# Substitutions in a minibinder against Cmr5

The target is the type III-B CRISPR module-associated protein Cmr5, from Euryarchaeota.

Target sequence: MRTLEQIRAEFAYKKINEVKGKPFESEYARYVKNASAMILINGLGNTLAFYLSKSKKKDDESEEENAYSTLYKHINEWLNERCFCSGDAIEWIIETDSTKVFQVTQDVLALLNWMKKFAKATLKEDEDGR

Starting binder sequence: SSEKMKEAVKKIYDAFIEGGGNNVPEIMKALREFAKDFDMPVDEERLSQYNTKKSVETLLSRLYFAVVLQ

Computed backbone of the complex, before any changes:
Amino acid sequence: MRTLEQIRAEFAYKKINEVKGKPFESEYARYVKNASAMILINGLGNTLAFYLSKSKKKDDESEEENAYSTLYKHINEWLNERCFCSGDAIEWIIETDSTKVFQVTQDVLALLNWMKKFAKATLKEDEDGR
Amino acid sequence: SSEKMKEAVKKIYDAFIEGGGNNVPEIMKALREFAKDFDMPVDEERLSQYNTKKSVETLLSRLYFAVVLQ
């Protein structure tokens, strides 16, 4: 029987490997390591809204694949995997009781602990002078 | 870098301890600066809720655990 922590670790490992080799790999590594602090200071909803706002091109409304859009997608996919929501995470947060959002936020923080460990182990980081 | 963030959180936490928890406005100013330094939005409505020794202690302890120990 697998624990919830093992399931979180498996998900995190898969998602970090999806990022490896992407042009935004270094940005994603930085953002995922900062995500827990961001959530603690701003809350899950504000954090996801911030990532969404950064995922679009500035001069039009087209979406692009970048570090912010990918991190938003990975958190959203986890919420779907956990059956907390079936669609868009921000829409779910807007309509959901704050006590439930708090509980889900703790689950996301536990996932992010694994994601930053794997990001540190496997993704390139700009701060090392690359 | 992650080391810069660790150092920043440790510095804020140490300042809170040195102030005996009586320096809430100073600590919250430092947290706003921390958010800006690391490209985080500053939600003043949310941050204004951290106005007691206990609420700030709780936030800082969770930040320390998430950033420094994890």
């Amino acid at each position: 029987m697998r624990t919830l922590e093992q399931i979180r670790a498996e998900f995190a490992y898969k998602k970090i490997n999806e990022v490896k080799g992407k042009p935004f790999e270094s940005e994603y590594a930085r953002y995922v390591k900062n995500a827990s602090a961001m959530i603690l200071i701003n809350g899950l909803g504000n954090t996801l809204a911030f990532y969404l706002s950064k995922s679009k091109k500035k001069d039009d409304e087209s979406e692009e694949e970048n570090a912010y859009s990918t991190l938003y997608k990975h958190i959203n996919e986890w919420l779907n995997e956990r059956c907390f929501c079936s669609g868009d995470a921000i829409e779910w947060i807007i309509e959901t009781d704050s006590t439930k959002v708090f509980q889900v936020t703790q689950d996301v923080l536990a996932l992010l602990n694994w994601m930053k460990k794997f990001a540190k182990a496997t993704l390139k980081e700009d701060e090392d002078g690359r | 870098s992650s080391e810069k963030m660790k150092e920043a959180v440790k510095k804020i936490y140490d300042a809170f301890i040195e102030g005996g928890g009586n320096n809430v406005p100073e600590i919250m100013k430092a947290l706003r600066e921390f958010a800006k330094d690391f490209d985080m939005p500053v939600d003043e409505e949310r941050l204004s809720q951290y106005n007691t020794k206990k609420s700030v202690e709780t936030l800082l302890s969770r930040l320390y655990f998430a950033v420094v120990l994890q």

All structures and changes in binding described here are computational predictions, and none has been confirmed by measurement.

## Trial 1

The binder receives four substitutions: A to E at position 8, M to F at 40, R to K at 46 and L to M at 47. Its A8, in helix 1, makes no lasting target contact, while M40, in a loop, rests against target A37 and M38. In helix 3, R46 lies against target I41 and N42 and hydrogen-bonds to the backbone of L40 and I41; binder L47 only grazes target I41.

Introducing these substitutions increases the binder's predicted affinity, and all four carry forward in the best design so far. F40 covers target N34, A37, M38 and I41. K46 keeps only the N42 contact, and binder Y50 takes over the backbone hydrogen bonds. Positions 8 and 47 remain peripheral. The aromatic ring plausibly buries more nonpolar surface than methionine, though no substitution can be credited alone.

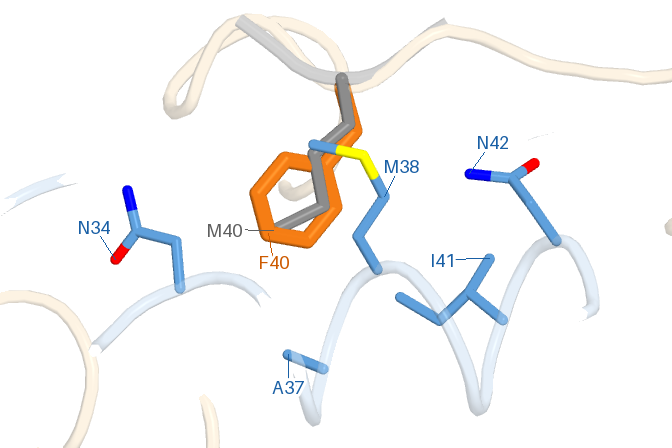
M to F at binder position 40, with the old side chain in gray, the new one in orange, and target N34, A37, M38, I41 and N42 in blue. Throughout, dashed lines are the polar contacts of just the one model drawn; a bond that most other predictions lack is treated as absent in the text.

## Trial 2

The substitution is F to L at position 40, replacing the loop's ring against target N34, A37, M38 and I41 with a smaller, branched side chain.

It would seem that this leaves predicted affinity lower, so F40 stays. Leucine holds on to target M38 alone, and a new contact between binder R62 and target F102 does not compensate. Both side chains are hydrophobic, so reach and shape probably make the difference.

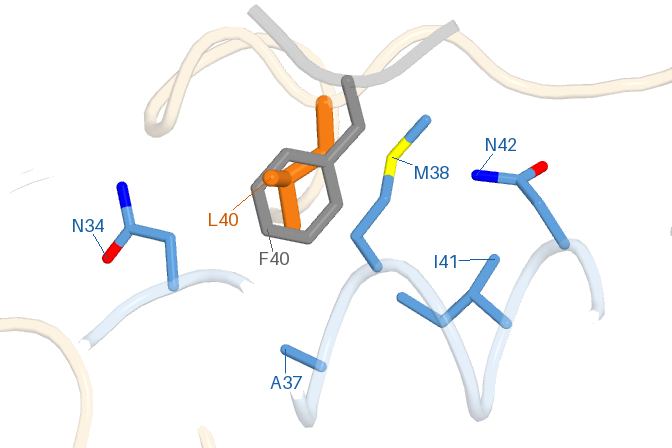
F to L at binder position 40, beside target N34, A37, M38 and I41.

## Trial 3

Next comes D to L at position 39, a loop site where the aspartate only brushes target F50 and R130.

In the prediction, this renders the binder far less potent at binding the target, and D39 is retained. L39 settles against target N34, A37, M38 and I41, but binder F40 loses A37 and I41, and binder P41 loses M38. The added hydrophobic residue appears to compete for a patch its neighbors already fill. One residue's gains have to be weighed against the losses around it.

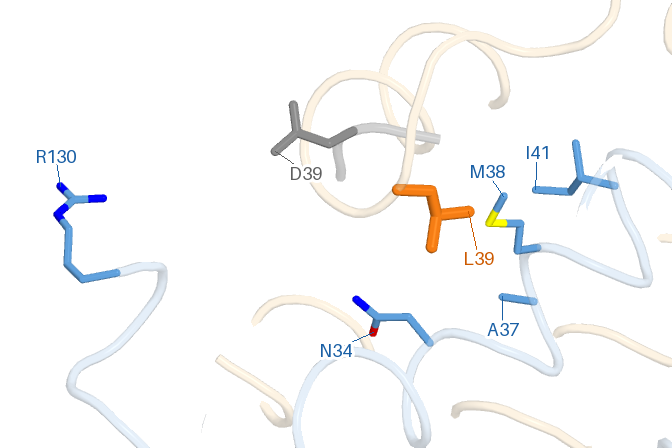
D to L at binder position 39, with target N34, A37, M38, I41 and R130.

## Trial 4

The substitution is P to G at position 41. This loop proline sits against target M38 and F50, and its backbone hydrogen-bonds to target N42.

Introducing glycine greatly decreases predicted affinity, so the proline stays. The variant cannot be placed reliably on the target. Proline restricts the backbone whereas glycine frees it, so the substitution probably loosens the loop as well as removing a nonpolar contact.

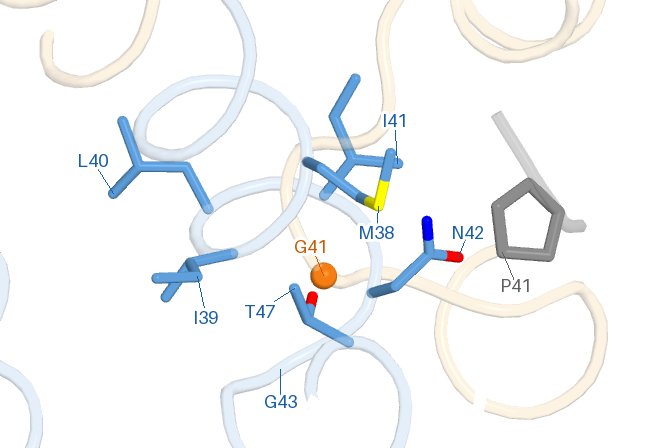
P to G at binder position 41, overlaid on the earlier pose near target M38, I41 and N42.

## Trial 5

In helix 2, F to Q at position 34 replaces a ring that leans on target I41.

It would seem that this leaves predicted affinity much lower, and F34 is kept. No dependable binding arrangement emerges. A polar amide is likely a poor partner for isoleucine, and losing the ring might also disturb the binder's own packing.

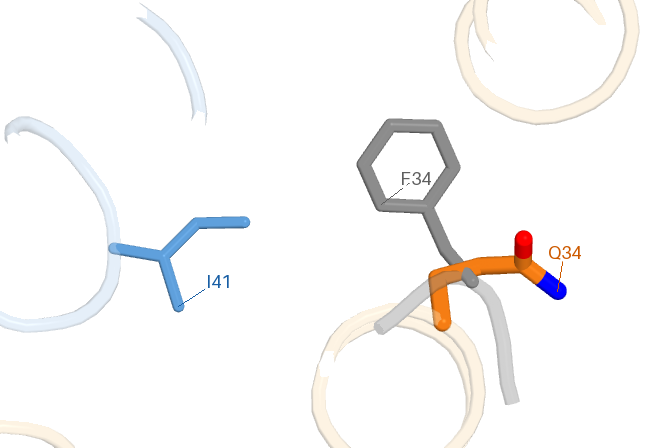
F to Q at binder position 34, beside target I41.

## Trial 6

This trial combines D to K at position 39, F to L at 40, K to E at 46 and L to V at 63. Binder D39 grazes target F50 and R130, F40 covers the patch around target M38, and K46 meets target N42. In helix 4, L63 contacts target A37, L40 and I41.

The set renders the binder far less potent in predicted binding and is dropped. The complex is too uncertain for contacts to be read. Leucine at 40 is already unfavorable alone; the two charge reversals and the shorter side chain at 63 may add to the cost.

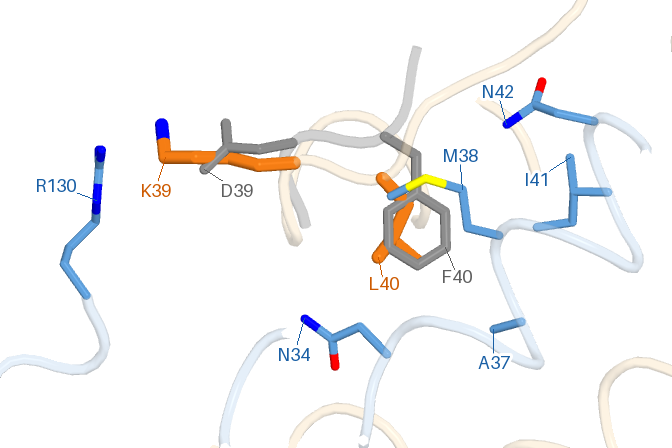
F to L at binder position 40 and D to K at 39, overlaid on the earlier pose near target N34, A37, M38, I41 and R130.

## Trial 7

The substitution L to A at position 59 trims a helix 4 side chain that rests on target L40 and I41.

Introducing alanine sharply decreases predicted affinity, so L59 remains. The variant has no well-defined position on the target. A methyl group probably cannot fill the space leucine occupies against these two hydrophobic residues.

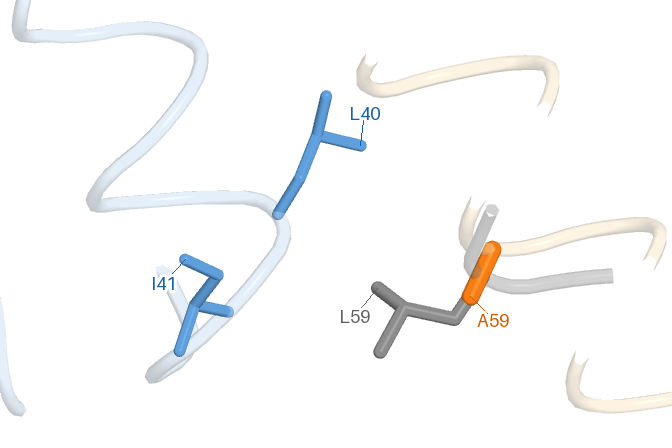
L to A at binder position 59, facing target L40 and I41.

## Trial 8

Also in helix 4 is R to N at position 62. The arginine lies along target L40 and hydrogen-bonds to target Q106.

It would seem that this leaves predicted affinity higher, and N62 joins the best design so far. Asparagine keeps the L40 contact without the Q106 bond. Elsewhere, hydrogen bonds appear from the backbone of binder F38 to target N34 and from binder Q70 to target N113, while one from binder D43 to target N46 disappears. A shorter side chain may let the surrounding interface settle more comfortably.

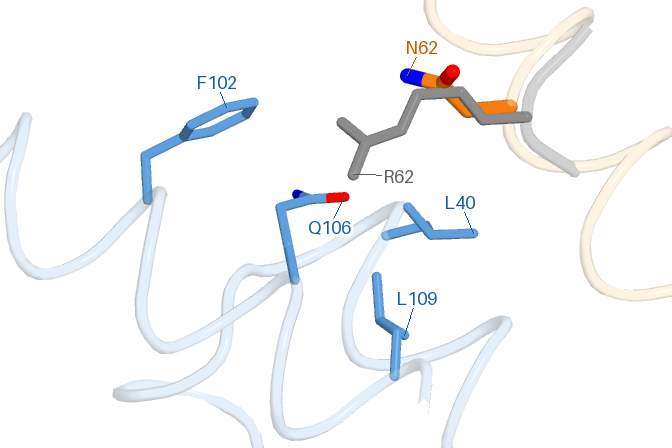
R to N at binder position 62, with target L40, F102, Q106 and L109.

## Trial 9

The substitutions are V to Y at position 42, K to S at 46, Y to W at 50 and L to Y at 63. Binder V42, in a loop, skims target N42, which K46 also contacts. Loop residue Y50 hydrogen-bonds to the backbone of target L40 and I41, and binder L63 rests on target A37, L40 and I41.

Together they render the binder much less potent in modelled binding, and none is kept. No reliable complex is obtained. Three larger side chains may crowd the interface, and tryptophan lacks tyrosine's hydroxyl, but these effects cannot be separated.

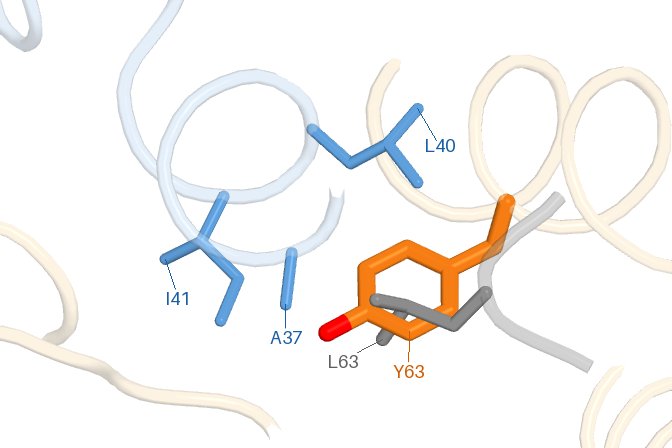
L to Y at binder position 63, with target A37, L40 and I41.

## Trial 10

Here the binder takes F to M at position 40, D to F at 43, K to R at 46 and M to L at 47. Its loop residue D43 contacts target N42 and N46, with a backbone hydrogen bond to N42. F40 covers target A37, M38 and I41, K46 meets target N42, and M47 grazes target I41.

Introducing this set greatly decreases predicted affinity, and it is discarded. The binder's placement becomes uncertain. Three substitutions restore starting residues, so suspicion falls on the bulky F43 beside polar asparagines, although the reversions may also undo earlier gains.

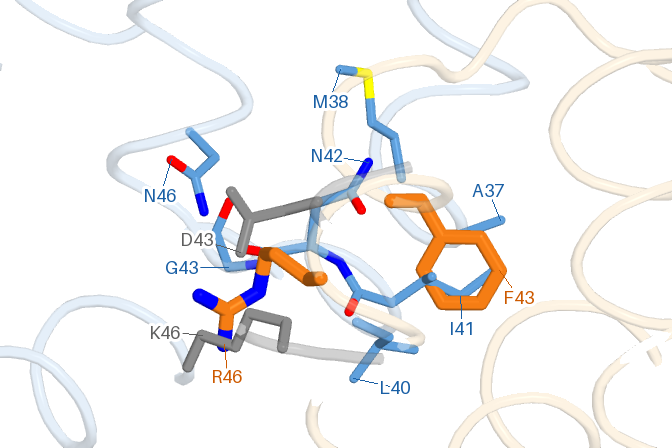
K to R at binder position 46 and D to F at 43, overlaid on the earlier pose near target L40, I41, N42 and N46.

## Trial 11

This trial makes F to Y at position 40, P to E at 41, D to N at 43 and L to F at 59. The three original loop residues together contact target A37, M38, I41, N42, N46 and F50, while binder L59 touches target I41.

It would seem that the combination leaves predicted affinity far lower, so the best design so far is unchanged. There is no trustworthy complex to inspect. Losing the proline's rigidity would fit trial 4, but any of the four could contribute.

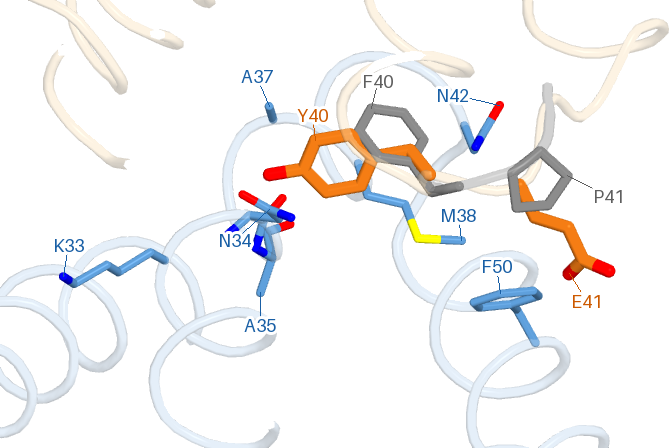
F to Y at binder position 40 and P to E at 41, overlaid on the earlier pose near target N34, A37, M38, N42 and F50.

## Trial 12

The substitution Y to L at position 50 replaces the loop residue that hydrogen-bonds to the backbone of target L40 and I41.

This renders the binder less potent in predicted binding, and Y50 stays. Leucine makes no lasting target contact. Binder F34 loses target A37, F38 its bond to target N34, and L59 its contact with target I41, although F40 regains target N34 and D43 its bond to target N46. The tyrosine hydroxyl probably serves as an anchor that helps seat other residues.

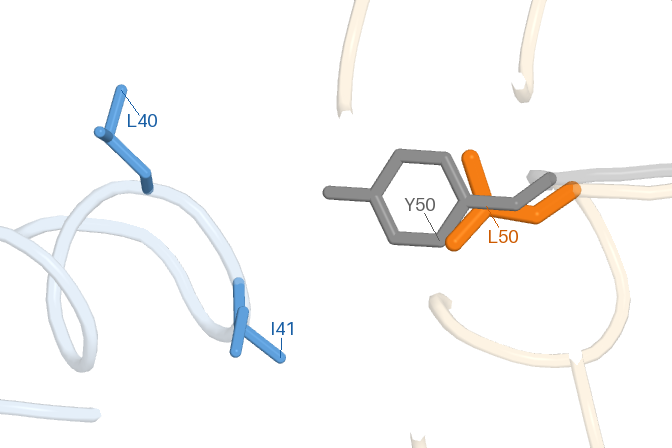
Y to L at binder position 50, near target L40 and I41.

## Trial 13

F to L at position 40 returns, now in a binder carrying N62. Here the ring lies over target A37, M38 and I41.

Introducing leucine greatly decreases predicted affinity, and F40 is again retained. The leucine touches target N34 and M38 but misses A37 and I41, while binder D43 regains its hydrogen bond to target N46. The same two nonpolar contacts vanish in trial 2, which supports the idea that the ring's span matters.

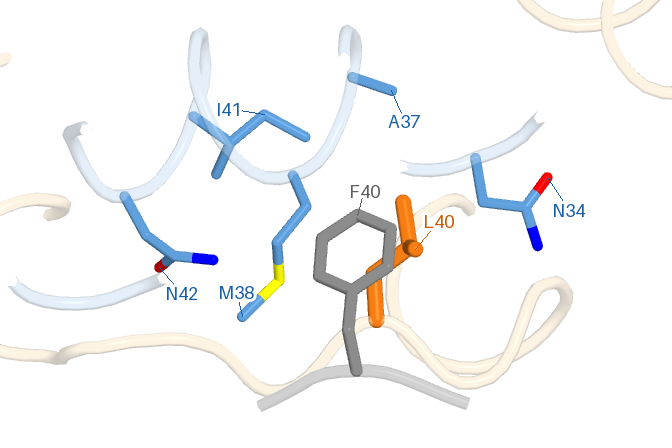
F to L at binder position 40, with target N34, A37, M38, I41 and N42.

## Trial 14

In helix 1, K to M at position 4 changes a residue with no persistent target contact.

It would seem that this leaves predicted affinity lower, so K4 is kept. Methionine only brushes target R130, and the contacts do not explain the loss.

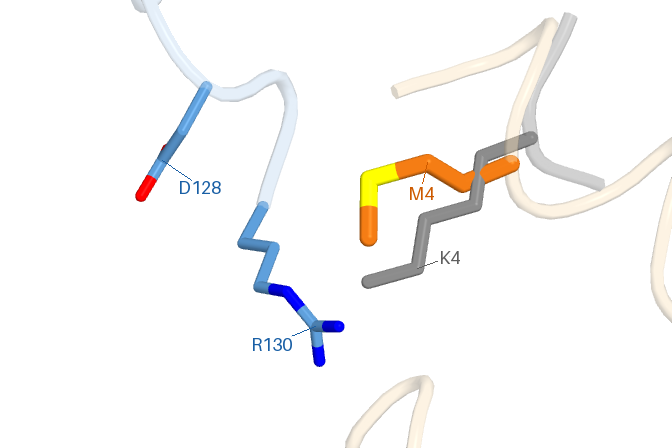
K to M at binder position 4, near target D128 and R130.

## Trial 15

Helix 4 receives N to S at position 62 and V to E at 67. Binder N62 rests on target L40, while V67 makes only glancing contact with target A37.

The pair renders the binder more potent in predicted binding, and both enter the best design so far. S62 keeps the L40 contact, E67 forms a salt bridge with target K116, and binder Y50 now also lies against target I41. Turning a marginal contact into a charge pair is a plausible source of the gain, but neither substitution is tested alone.

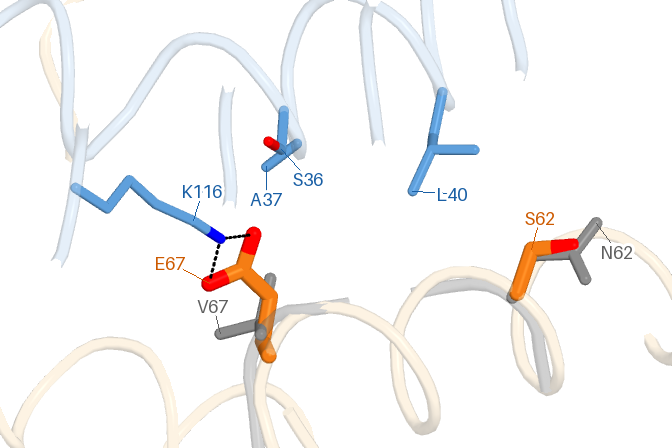
V to E at binder position 67 and N to S at 62, with target S36, A37, L40 and K116.

## Trial 16

The substitutions are F to S at position 34 and L to Y at 59. Binder F34 contacts target A37 and I41 from helix 2, and L59 contacts target L40 and I41 from helix 4.

Introducing both sharply decreases predicted affinity, and neither is kept. The binding geometry is unresolved. Along with trials 5 and 7, this suggests that target I41 needs closely fitted nonpolar partners: serine may leave a gap, and tyrosine may be too large or polar.

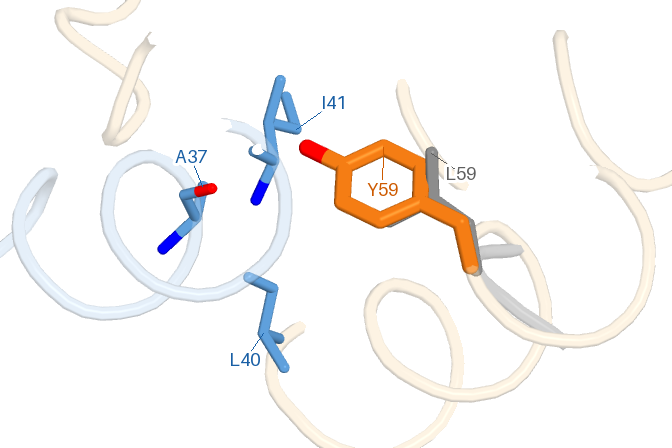
L to Y at binder position 59, overlaid on the earlier pose near target A37, L40 and I41.

## Trial 17

This trial combines E to Q at position 3, D to P at 43, S to A at 62 and A to E at 66. Binder E3, in helix 1, forms a salt bridge with target K120. D43 contacts target N42 and N46, bonding to N42 through its backbone. In helix 4, S62 meets target L40, and A66 grazes target L40, N113 and K116.

It would seem that the set leaves predicted affinity much lower, and it is dropped. Q3 loses the salt bridge, and P43, which has no backbone NH, touches target N42 without the hydrogen bond. Binder D39 also loses its salt bridge to target R30, F40 its contact with target A37, and Y50 its packing against target I41. A62 and E66 both touch target L40, and hydrogen bonds form from E66 to target N113 and from E67 to the backbone of target A37. These gains apparently cannot offset the scattered losses.

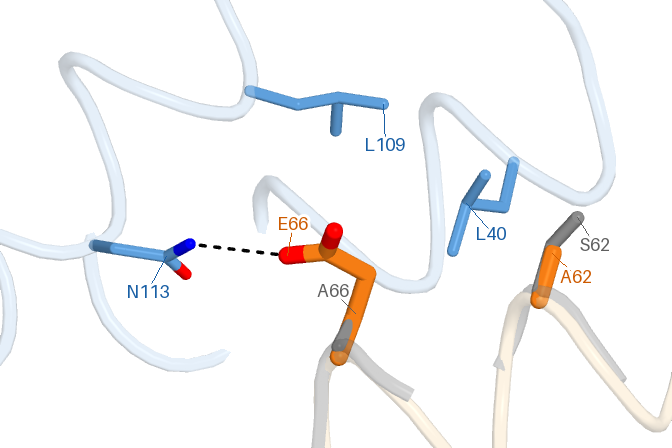
A to E at binder position 66 and S to A at 62, with target L40, L109 and N113.

## Trial 18

The substitutions are E to K at position 3, F to M at 34, F to I at 40 and Y to S at 50. Binder E3 pairs with target K120, and the three aromatic residues together engage target A37, M38, L40 and I41.

The combination renders the binder far less potent in predicted binding and is not kept. K3 and S50 make no lasting contact, M34 only skims target A37, and I40 touches target N34 and M38. Binder F38, D39 and D43 lose interactions with target N34, R30 and N42, respectively. Stripping three rings from around target I41 probably hurts, as may placing a positive charge near target K120.

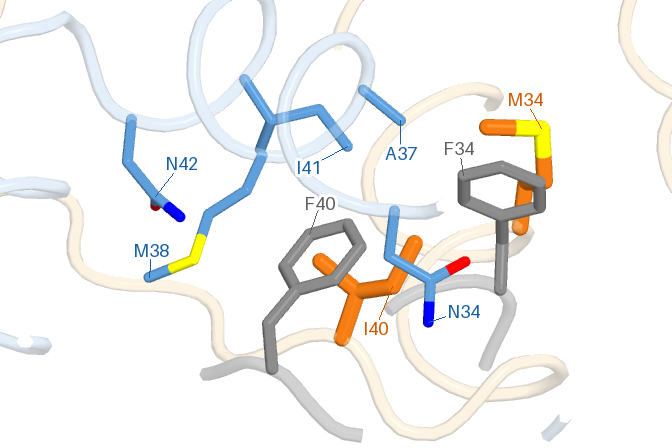
F to I at binder position 40 and F to M at 34, with target N34, A37, M38 and I41.

## The resulting design

The best design overall comes from trial 15 and is predicted to bind far better than the starting binder. It carries A to E at position 8, M to F at 40, R to K at 46, L to M at 47, R to S at 62 and V to E at 67.

Final binder sequence: SSEKMKEEVKKIYDAFIEGGGNNVPEIMKALREFAKDFDFPVDEEKMSQYNTKKSVETLLSSLYFAEVLQ

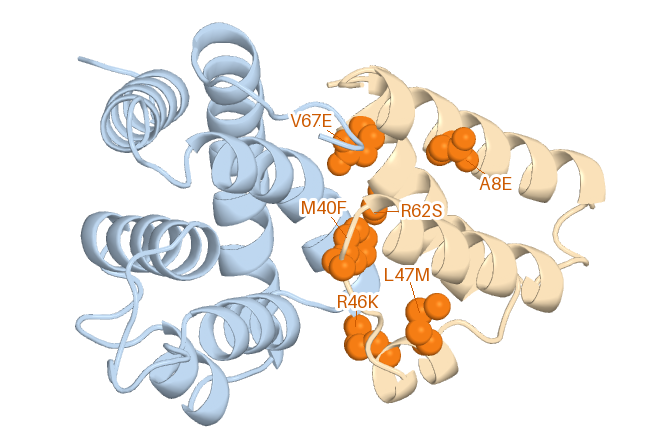
The whole final complex, with the target in pale blue, the binder in pale orange, and side chains that differ from the start as orange spheres.

## What Cmr5 wants from a binder

The predictions favor a snug nonpolar cover over the target's helical patch of A37, M38, L40 and I41. The binder supplies it with phenylalanines at 34 and 40, proline at 41 and leucines at 59 and 63. Single substitutions support each of these except L63, which is changed only in combinations.

Around this center, the predictions favor specific polar partners: a tyrosine at binder position 50 to bond with the target backbone, and a loop whose backbone at 41 and 43 can bond with target N42. A short polar residue is preferred to arginine at binder position 62. Acidic residues at binder positions 3, 39 and 67 complement target K120, R30 and K116, respectively, though the value of each salt bridge is not isolated.

The predictions disfavor replacing the binder's ring at 40 with leucine, loosening the loop at 41, making 34 polar, shrinking 59, or adding a hydrophobic competitor at 39. Combinations that put bulkier residues at binder positions 43, 59 or 63 also fare poorly. New contacts appear most useful when they leave the central packing intact.